The nanobody described here covers a surface of the toxin HigB made up of one face of a helix, a neighbouring proline-containing stretch and a loop bearing a lysine. The helix presents both charged and nonpolar side chains. All structures and changes in binding come from computation, and none has been measured.

Target sequence: MIRSFANKETERLFGGGKSHAVPPQLREKALAKLLSVDIATDVRELEAPPSNRLHKLGGKREGQWSISINKQYRVCFGFEGGDAYEVEIVDYH

Starting nanobody: DVQLVESGGGLVQAGGSLRLSCAASGFTFSSHDMYWGRQAPGKGREWVSDIDPSGDERYYASSVKGRFTISRDNAKNTLYLQMNNLKPEDTALYYCVKDVILPVLLLIWVWGQGTQVTVSS

This is the structural model for those sequences.
């Protein structure tokens, strides 16, 4: 389950509110990706579908994971004990 | 009424090839991500491949990468899976899937009856 968000815009989107985390045309897809993170009990479940491109992050996000929304936007999160932490949509343009 | 109808399955020797088709209706096919999944006897469902609306972004599970090719023809509302160098492990019911609908529902996969692929050794 998602236990925390790293920013309010991602939290608003997950809560069904108005959000600037992604452009309007991506809101449904972004919410679907957040829901997949919420229901996952093991991070390896997020290896599918293949377009998720699940991988660990390095640098300032060491210990975090990423799944793709599209070429530009990703969901970054910590994952431990079946729970997700510091969940955040990030623009990787 | 979304309908997805898979075809092209059959019995084939290991090393052989098959081409699966998925005829789609009841939605704007060209605006949706499309997916191939499979389920082998006694196993859970596995995502095989997916493709974006334009057909430019194609992704594959590691078990099929280099052997399978996903494609789409938006003018014909048809999704394809070209399967080459087939292995007995590829034996499964194959089905196409439309992307996730609505934020308030968990993933509802819309799929047809599927098409059986059986690879003999």
């Amino acid at each position: 389950m998602i236990r925390s968000f790293a920013n309010k815009e991602t939290e608003r989107l997950f809560g069904g509110g108005k959000s600037h985390a992604v452009p309007p045309q991506l809101r449904e897809k972004a919410l679907a990706k957040l829901l997949s993170v919420d229901i996952a009990t093991d991070v390896r479940e997020l290896e599918a579908p293949p377009s998720n491109r699940l991988h660990k992050l390095g640098g300032k996000r060491e210990g975090q994971w990423s799944i793709s929304i599209n070429k530009q936007y990703r969901v970054c999160f910590g994952f431990e004990g079946g729970d997700a932490y510091e969940v955040e949509i990030v623009d990787y343009h | 009424d979304v309908q997805l109808v898979e075809s092209g399955g059959g019995l084939v020797q290991a090393g052989g090839s098959l081409r699966l088709s998925c005829a789609a209706s009841g939605f704007t096919f060209s605006s949706h991500d499309m997916y191939w999944g499979r389920q082998a006897p006694g196993k859970g469902r596995e995502w095989v491949s997916d493709i974006d609306p334009s057909g430019d972004e194609r992704y594959y599970a590691s078990s099929v990468k280099g052997r399978f090719t996903i494609s789409r023809d938006n003018a014909k509302n048809t999704l394809y899976l070209q399967m080459n160098n087939l292995k007995p492990e590829d034996t499964a019911l194959y089905y196409c899937v439309k992307d996730v609908i609505l934020p308030v529902l968990l993933l509802i996969w819309v799929w047809g009856q599927g098409t059986q692929v059986t690879v003999s050794s």

Residues are numbered sequentially along each chain, not by an antibody scheme. In the starting design, Asp33 of CDR1 forms a salt bridge with target Lys29, binder Tyr35 rests on target Pro49, and framework Trp47 covers target Ala48 and Pro49. In CDR2, Asp50 hydrogen-bonds to target Ser51, Glu57 lies against target Lys71, and Tyr59 meets target Pro50, Ser51 and Arg53. Each mutant is made from, and compared with, the running best, which is initially this design.

## Mutant 1: P103V

Pro103 in CDR3, which has no persistent contact with the target, becomes valine. The mutation is predicted to be beneficial and enters the running best. Val103 also stays clear of the target, so contacts do not explain the gain. Removing the proline ring may let the loop settle differently.

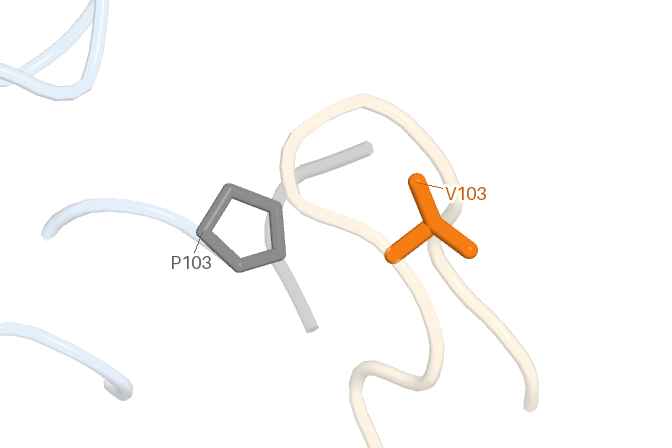
P103V, with the old binder laid onto the new pose, the old side chain gray and the new one orange; target residues, blue in close-ups, are too distant to be drawn here. The close-ups each come from a single predicted structure, whose polar contacts are dashed; the text goes by what most predictions agree on, which may be fewer bonds.

## Mutant 2: L105G

Glycine replaces CDR3 Leu105, which only grazes target Phe14 and Leu35. Computed binding goes up, making P103V/L105G the running best. Gly105 keeps a marginal contact with target Leu35. The leucine apparently contributes little packing, and a smaller, more flexible residue may help the loop fit against the helix.

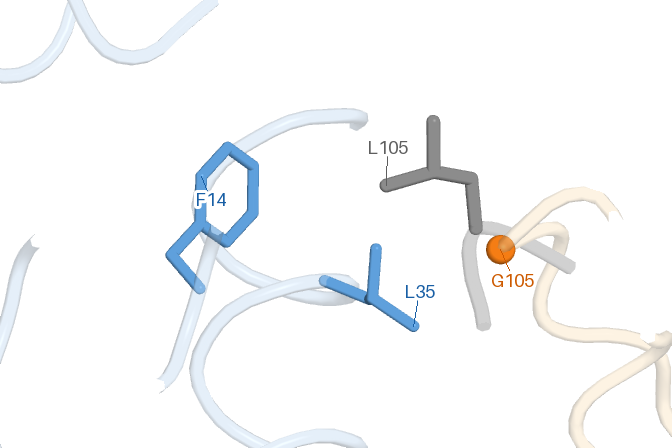
L105G beside target Phe14 and Leu35.

## Mutant 3: V104S

Val104 of CDR3 has no lasting target contact and is changed to the small, polar serine. By the model, this mutant is far less likely to bind, and it is discarded. Ser104 likewise finds no partner, but other contacts shift. Binder Ile101 loses its packing with target Leu31 and Leu35, as does binder Asp33 with target Lys29, while binder Trp47 and Leu107 gain target Pro50 and Ala32, respectively. The valine may therefore support the loop shape that positions Ile101.

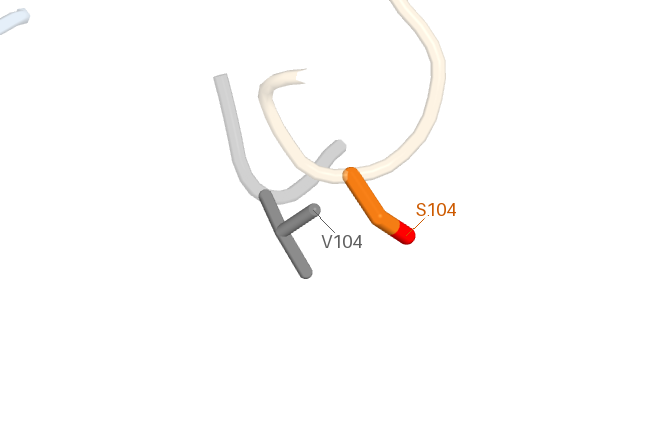
V104S, with no target residue near enough to be drawn.

## Mutant 4: Y35M

Tyr35 of CDR1, which lies against target Pro49, is exchanged for methionine. Computed binding falls sharply, and the tyrosine stays. Met35 makes no stable target contact. Binder Asp33 also loses its packing with target Lys29, and binder Ile101 leaves target Leu31 and Ala32, which binder Leu102 and Leu107 now meet. Aromatic rings stack well against proline, and a flexible methionine probably cannot supply the same flat surface.

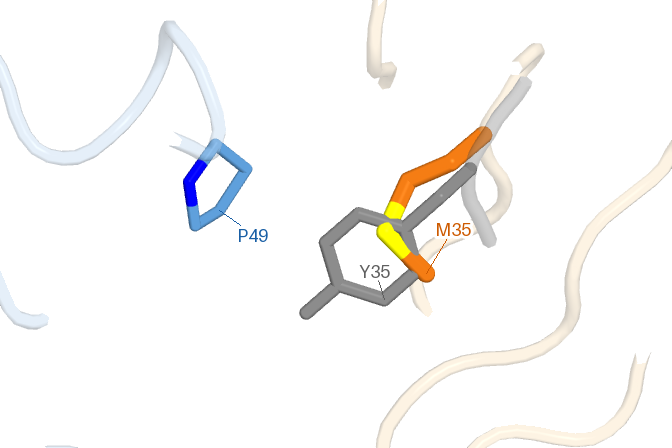
Y35M next to target Pro49.

## Mutant 5: D99V

Valine takes the place of Asp99, a CDR3 residue in glancing contact with target Ala32. The change is predicted to be neutral and is not carried forward. Val99 has no steady partner on the target, although binder Leu107 gains contact with target Ala32. The negative charge at position 99 appears dispensable.

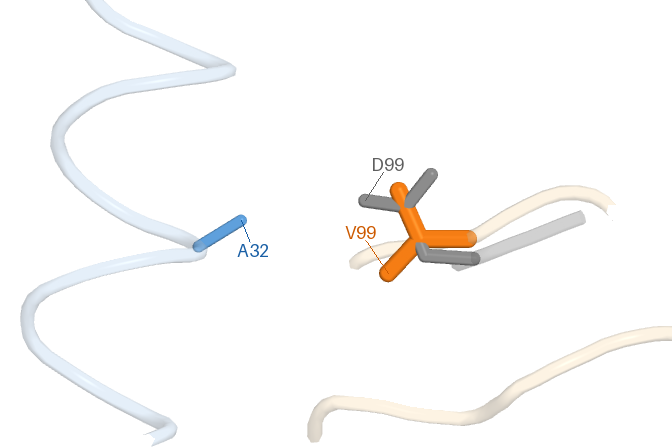
D99V with target Ala32.

## Mutant 6: G105I

Binder Gly105, which brushes target Leu35, becomes isoleucine. The mutant is predicted to bind worse, so glycine is retained. Ile105 makes no more of the contact than glycine does, and binder Ile101 stops packing against target Leu35. Both leucine and isoleucine fare worse than glycine here, suggesting that bulk or reduced backbone freedom hinders the placement of the loop.

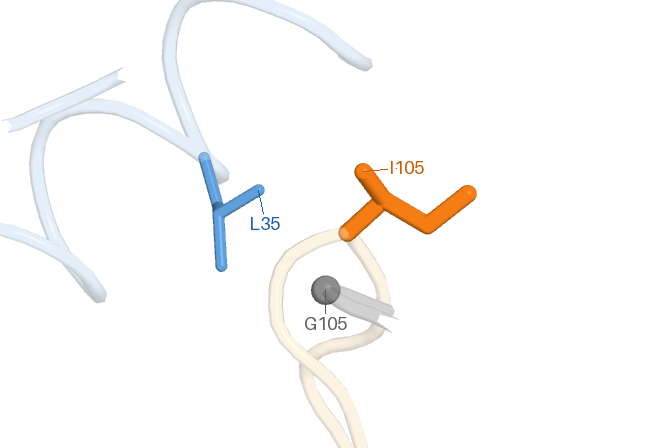
G105I alongside target Leu35.

## Mutant 7: H32N

His32 in CDR1, only just in contact with target Glu28, is replaced by asparagine. Computed binding is essentially unchanged, as is the running best. Asn32 has no persistent target contact, and the faint one it gives up seems to matter little.

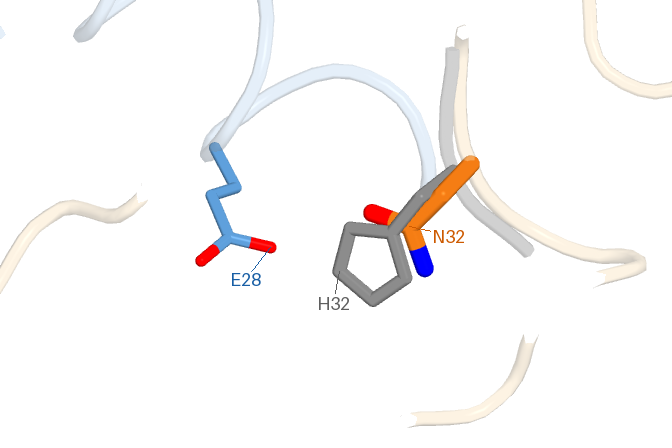
H32N near target Glu28.

## Mutant 8: V103P

Binder Val103, which does not steadily engage the target, reverts to proline. The reversion is predicted to be helpful, and the new running best carries L105G alone. Pro103 still makes no lasting contact, so the contacts offer no explanation. Valine is favoured when position 105 is leucine, and proline when it is glycine. One possibility is that proline's rigidity becomes useful once a nearby glycine loosens the loop. A substitution can thus be worth retesting after its neighbours change.

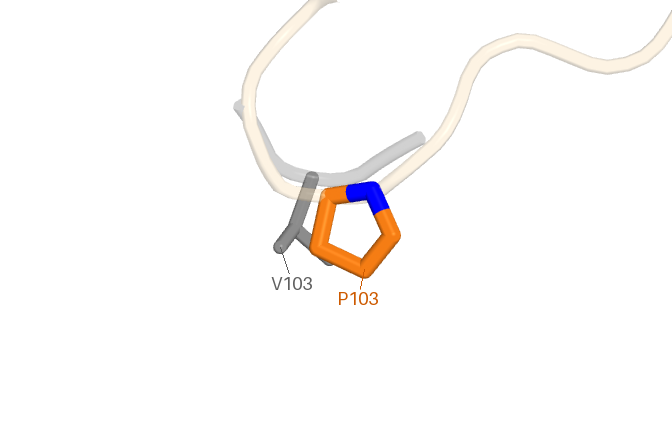
V103P, with no target residue within drawing range.

## Mutant 9: H32Y

In the running best, binder His32 now hydrogen-bonds to target Glu28, and this mutant puts tyrosine in its place. The model finds it about equally likely to bind, and histidine is kept. Tyr32 preserves the hydrogen bond and adds packing against target Glu28. Extra contact with a charged, probably well-solvated side chain may be worth little.

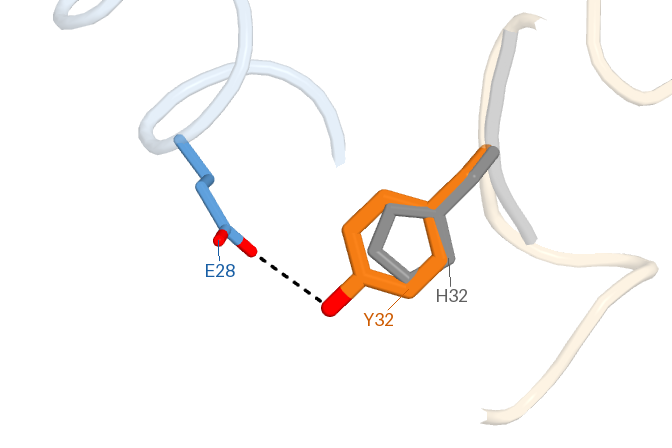
H32Y with target Glu28.

## Mutant 10: E57D

Glu57 of CDR2, resting against target Lys71, is shortened to aspartate. The mutation is predicted to be harmless but brings no gain and is not adopted. Asp57 keeps the packing and forms a salt bridge with the lysine. The cost of removing water from both charges may offset their attraction, as often happens at protein surfaces.

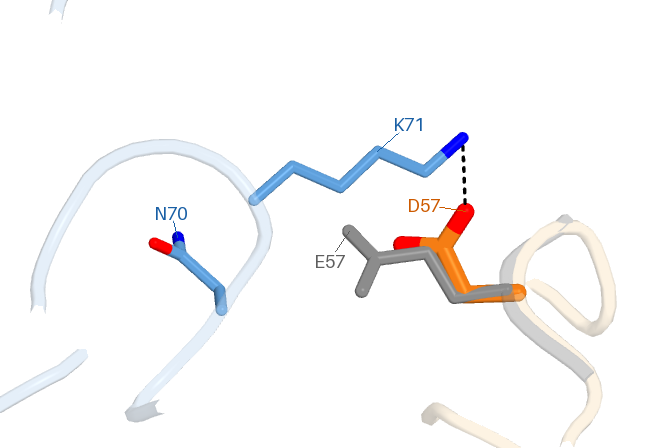
E57D beside target Asn70 and Lys71.

## Mutant 11: P103G

Glycine is substituted for binder Pro103, which has no regular target partner. Computed binding holds level, and proline remains. Gly103 makes no stable contact either. Because flexible glycine does as well as proline, rigidity alone cannot account for the result of V103P. The branched valine may instead suit the Gly105 loop poorly.

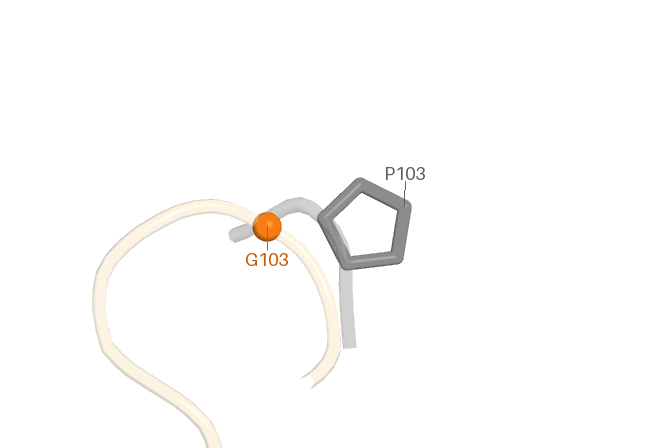
P103G, with no target residue close enough to appear.

## Mutant 12: I101G

Ile101 of CDR3 sits against Leu31, Ala32 and Leu35 on the target helix, and mutation to glycine removes its side chain. This is predicted to be strongly deleterious and is rejected. Gly101 merely skims target Glu28. The hydrogen bond from binder His32 to target Glu28 disappears, along with the packing of binder Asp33 on target Lys29 and of binder Leu107 on target Ser36. Isoleucine probably anchors CDR3 on this nonpolar patch and thereby steadies the surrounding contacts.

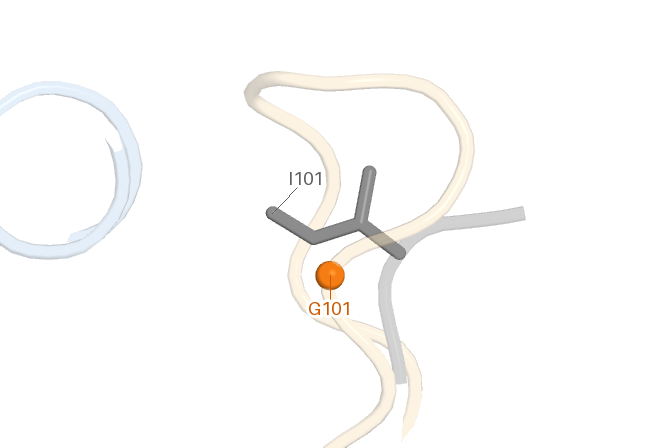
I101G, with the old binder laid onto the new pose and no target residue near enough to be drawn.

## Mutant 13: L107K

Leu107 in CDR3, which contacts target Leu35 and Ser36, becomes lysine. Computed binding goes down, and the running best stands. Lys107 lies along target Ala32 and Leu35 and hydrogen-bonds to target Ser36. The new bond presumably fails to repay the cost of placing a charge beside a nonpolar patch.

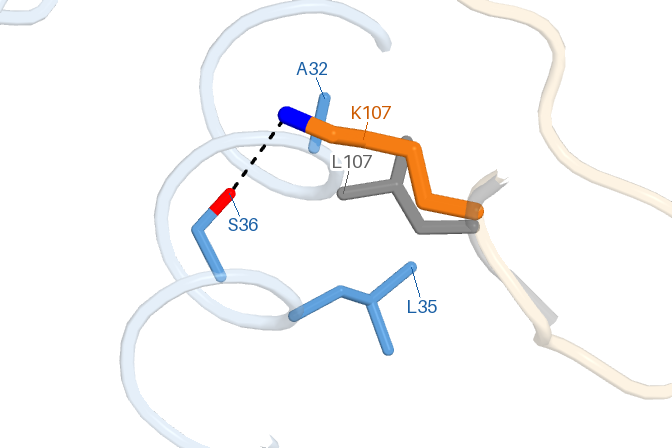
L107K with target Ala32, Leu35 and Ser36.

## Mutant 14: I101Y

Tyrosine replaces binder Ile101 at its contact with target Leu31, Ala32 and Leu35. The mutant is predicted to bind much worse and is set aside. Tyr101 meets target Glu28 and Ala32 but neither leucine. Binder His32 loses its hydrogen bond to target Glu28, and binder Asp33 and Leu107 no longer pack against target Lys29 and Leu35, respectively. Taken with I101G, this suggests that the patch needs a compact aliphatic side chain, for which a large ring is no substitute.

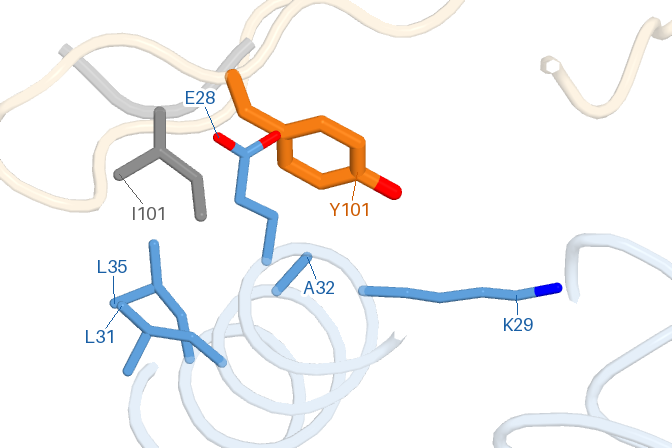
I101Y among target Glu28, Lys29, Leu31, Ala32 and Leu35.

## Mutant 15: D50F

Asp50 of CDR2 presses against target Ser51 and hydrogen-bonds to both its backbone and its side chain. It is changed to phenylalanine. Binding becomes far less likely by the model, and aspartate is retained. The mutant cannot be placed reliably on the target, so its contacts are unknown. A phenyl ring cannot make these hydrogen bonds and probably crowds the site as well.

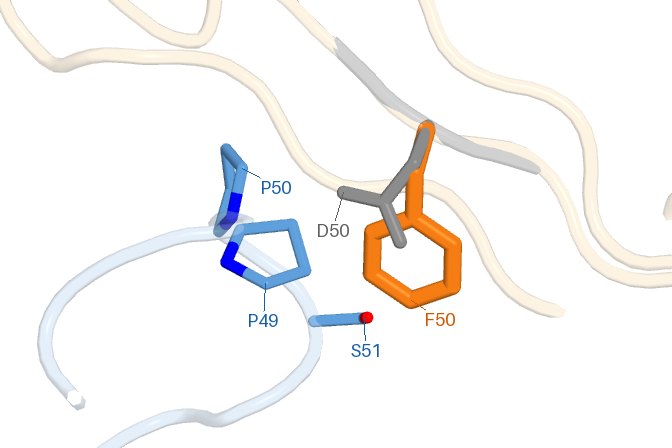
D50F, with the mutant laid onto the earlier design's pose, beside target Pro49, Pro50 and Ser51.

## Mutant 16: L107M

Binder Leu107, lying against target Leu35 and Ser36, is swapped for methionine. The mutation is predicted to be harmful and is not kept. Met107 retains both partners and also reaches target Ala32. Nonpolar character and wider contact thus seem insufficient. Leucine's branched shape may fit better, or lose less freedom on binding than the flexible methionine or lysine.

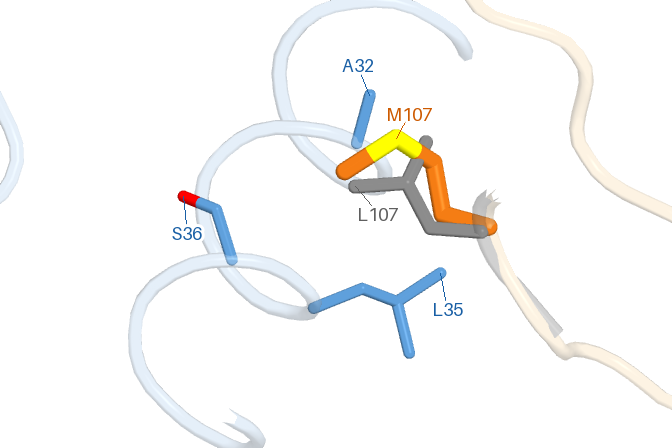
L107M against target Ala32, Leu35 and Ser36.

## Mutant 17: D99L

Leucine is introduced at binder Asp99, which lightly touches target Ala32. Computed binding drops steeply, leaving the running best as it is. Leu99 makes the same slight contact, but binder Ile101 loses target Leu35, while binder Leu107 gains target Ala32 and binder Glu57 gains target Asn70. Valine is tolerated here, albeit in the Val103 background, so loss of charge is an unlikely cause. The longer leucine may push CDR3 out of position.

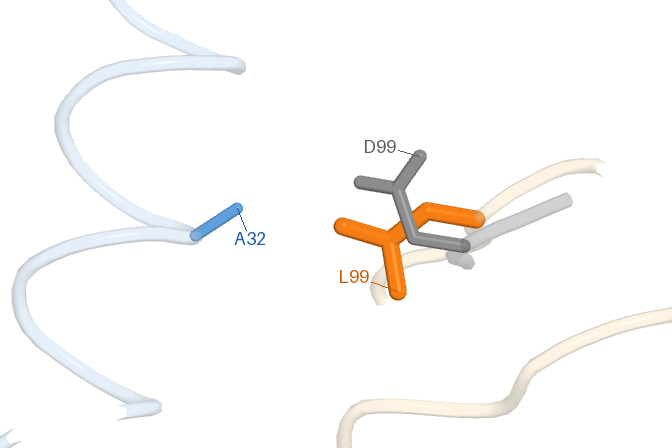
D99L near target Ala32.

## Mutant 18: L107T

Threonine, which is shorter and more polar, replaces binder Leu107 at its contact with target Leu35 and Ser36. The change is predicted to be highly deleterious, and leucine stays. Thr107 only grazes target Ala32, and binder Leu106 takes up contact with target Leu35. Binder Ile101 shifts from target Leu31 to Glu28, binder His32 loses its hydrogen bond, and binder Asp33 loses its packing with target Lys29. Threonine is probably too short to fill the leucine's place, allowing the loop to slip along the helix.

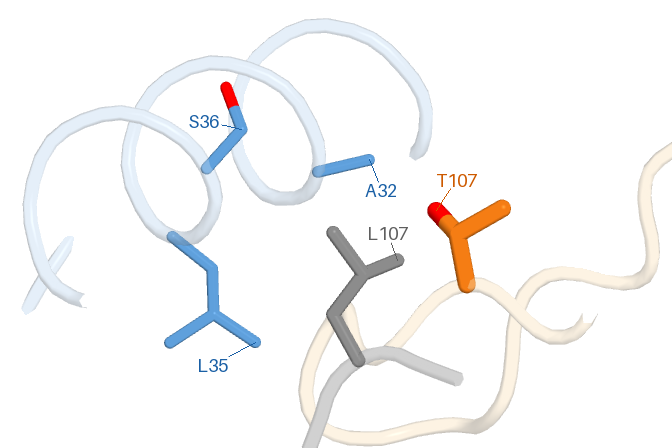
L107T beside target Ala32, Leu35 and Ser36.

## The final design and the target's preferences

The best design overall is mutant 8, which differs from the start only by L105G. It is predicted to bind far better than the starting nanobody, and its interface is modelled with confidence.

Final sequence: DVQLVESGGGLVQAGGSLRLSCAASGFTFSSHDMYWGRQAPGKGREWVSDIDPSGDERYYASSVKGRFTISRDNAKNTLYLQMNNLKPEDTALYYCVKDVILPVGLLIWVWGQGTQVTVSS

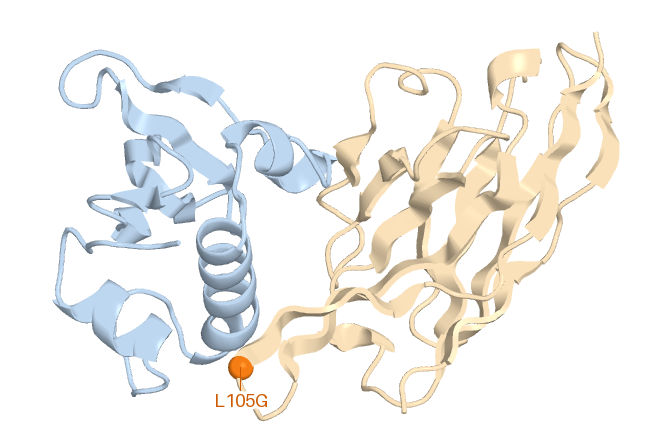
The whole final complex, with the target pale blue, the binder pale orange and the L105G site marked by orange spheres.

On the target helix, the predictions favour branched aliphatic side chains of a particular size: binder Ile101 on target Leu31, Ala32 and Leu35, and binder Leu107 on target Leu35 and Ser36. On the adjacent stretch, they favour the aromatic binder Tyr35 against target Pro49 and a small hydrogen-bond acceptor, binder Asp50, at target Ser51. The salt bridge from binder Asp33 to target Lys29 and the packing of binder Trp47 and Tyr59 are also present in the final model, though no mutant tests them.

Within CDR3, the predictions prefer glycine at 105 and valine over serine at 104, probably for their effects on loop shape. Alongside Gly105, proline or glycine suits position 103. Binder positions 32 and 57 tolerate the substitutions tried, but added contacts there bring no computed gain. The changes to avoid, by the model, are removing the side chain or adding a ring at 101, placing a charged, flexible or short polar residue at 107, losing the ring at 35, and introducing phenylalanine at 50, leucine at 99 or bulk at 105.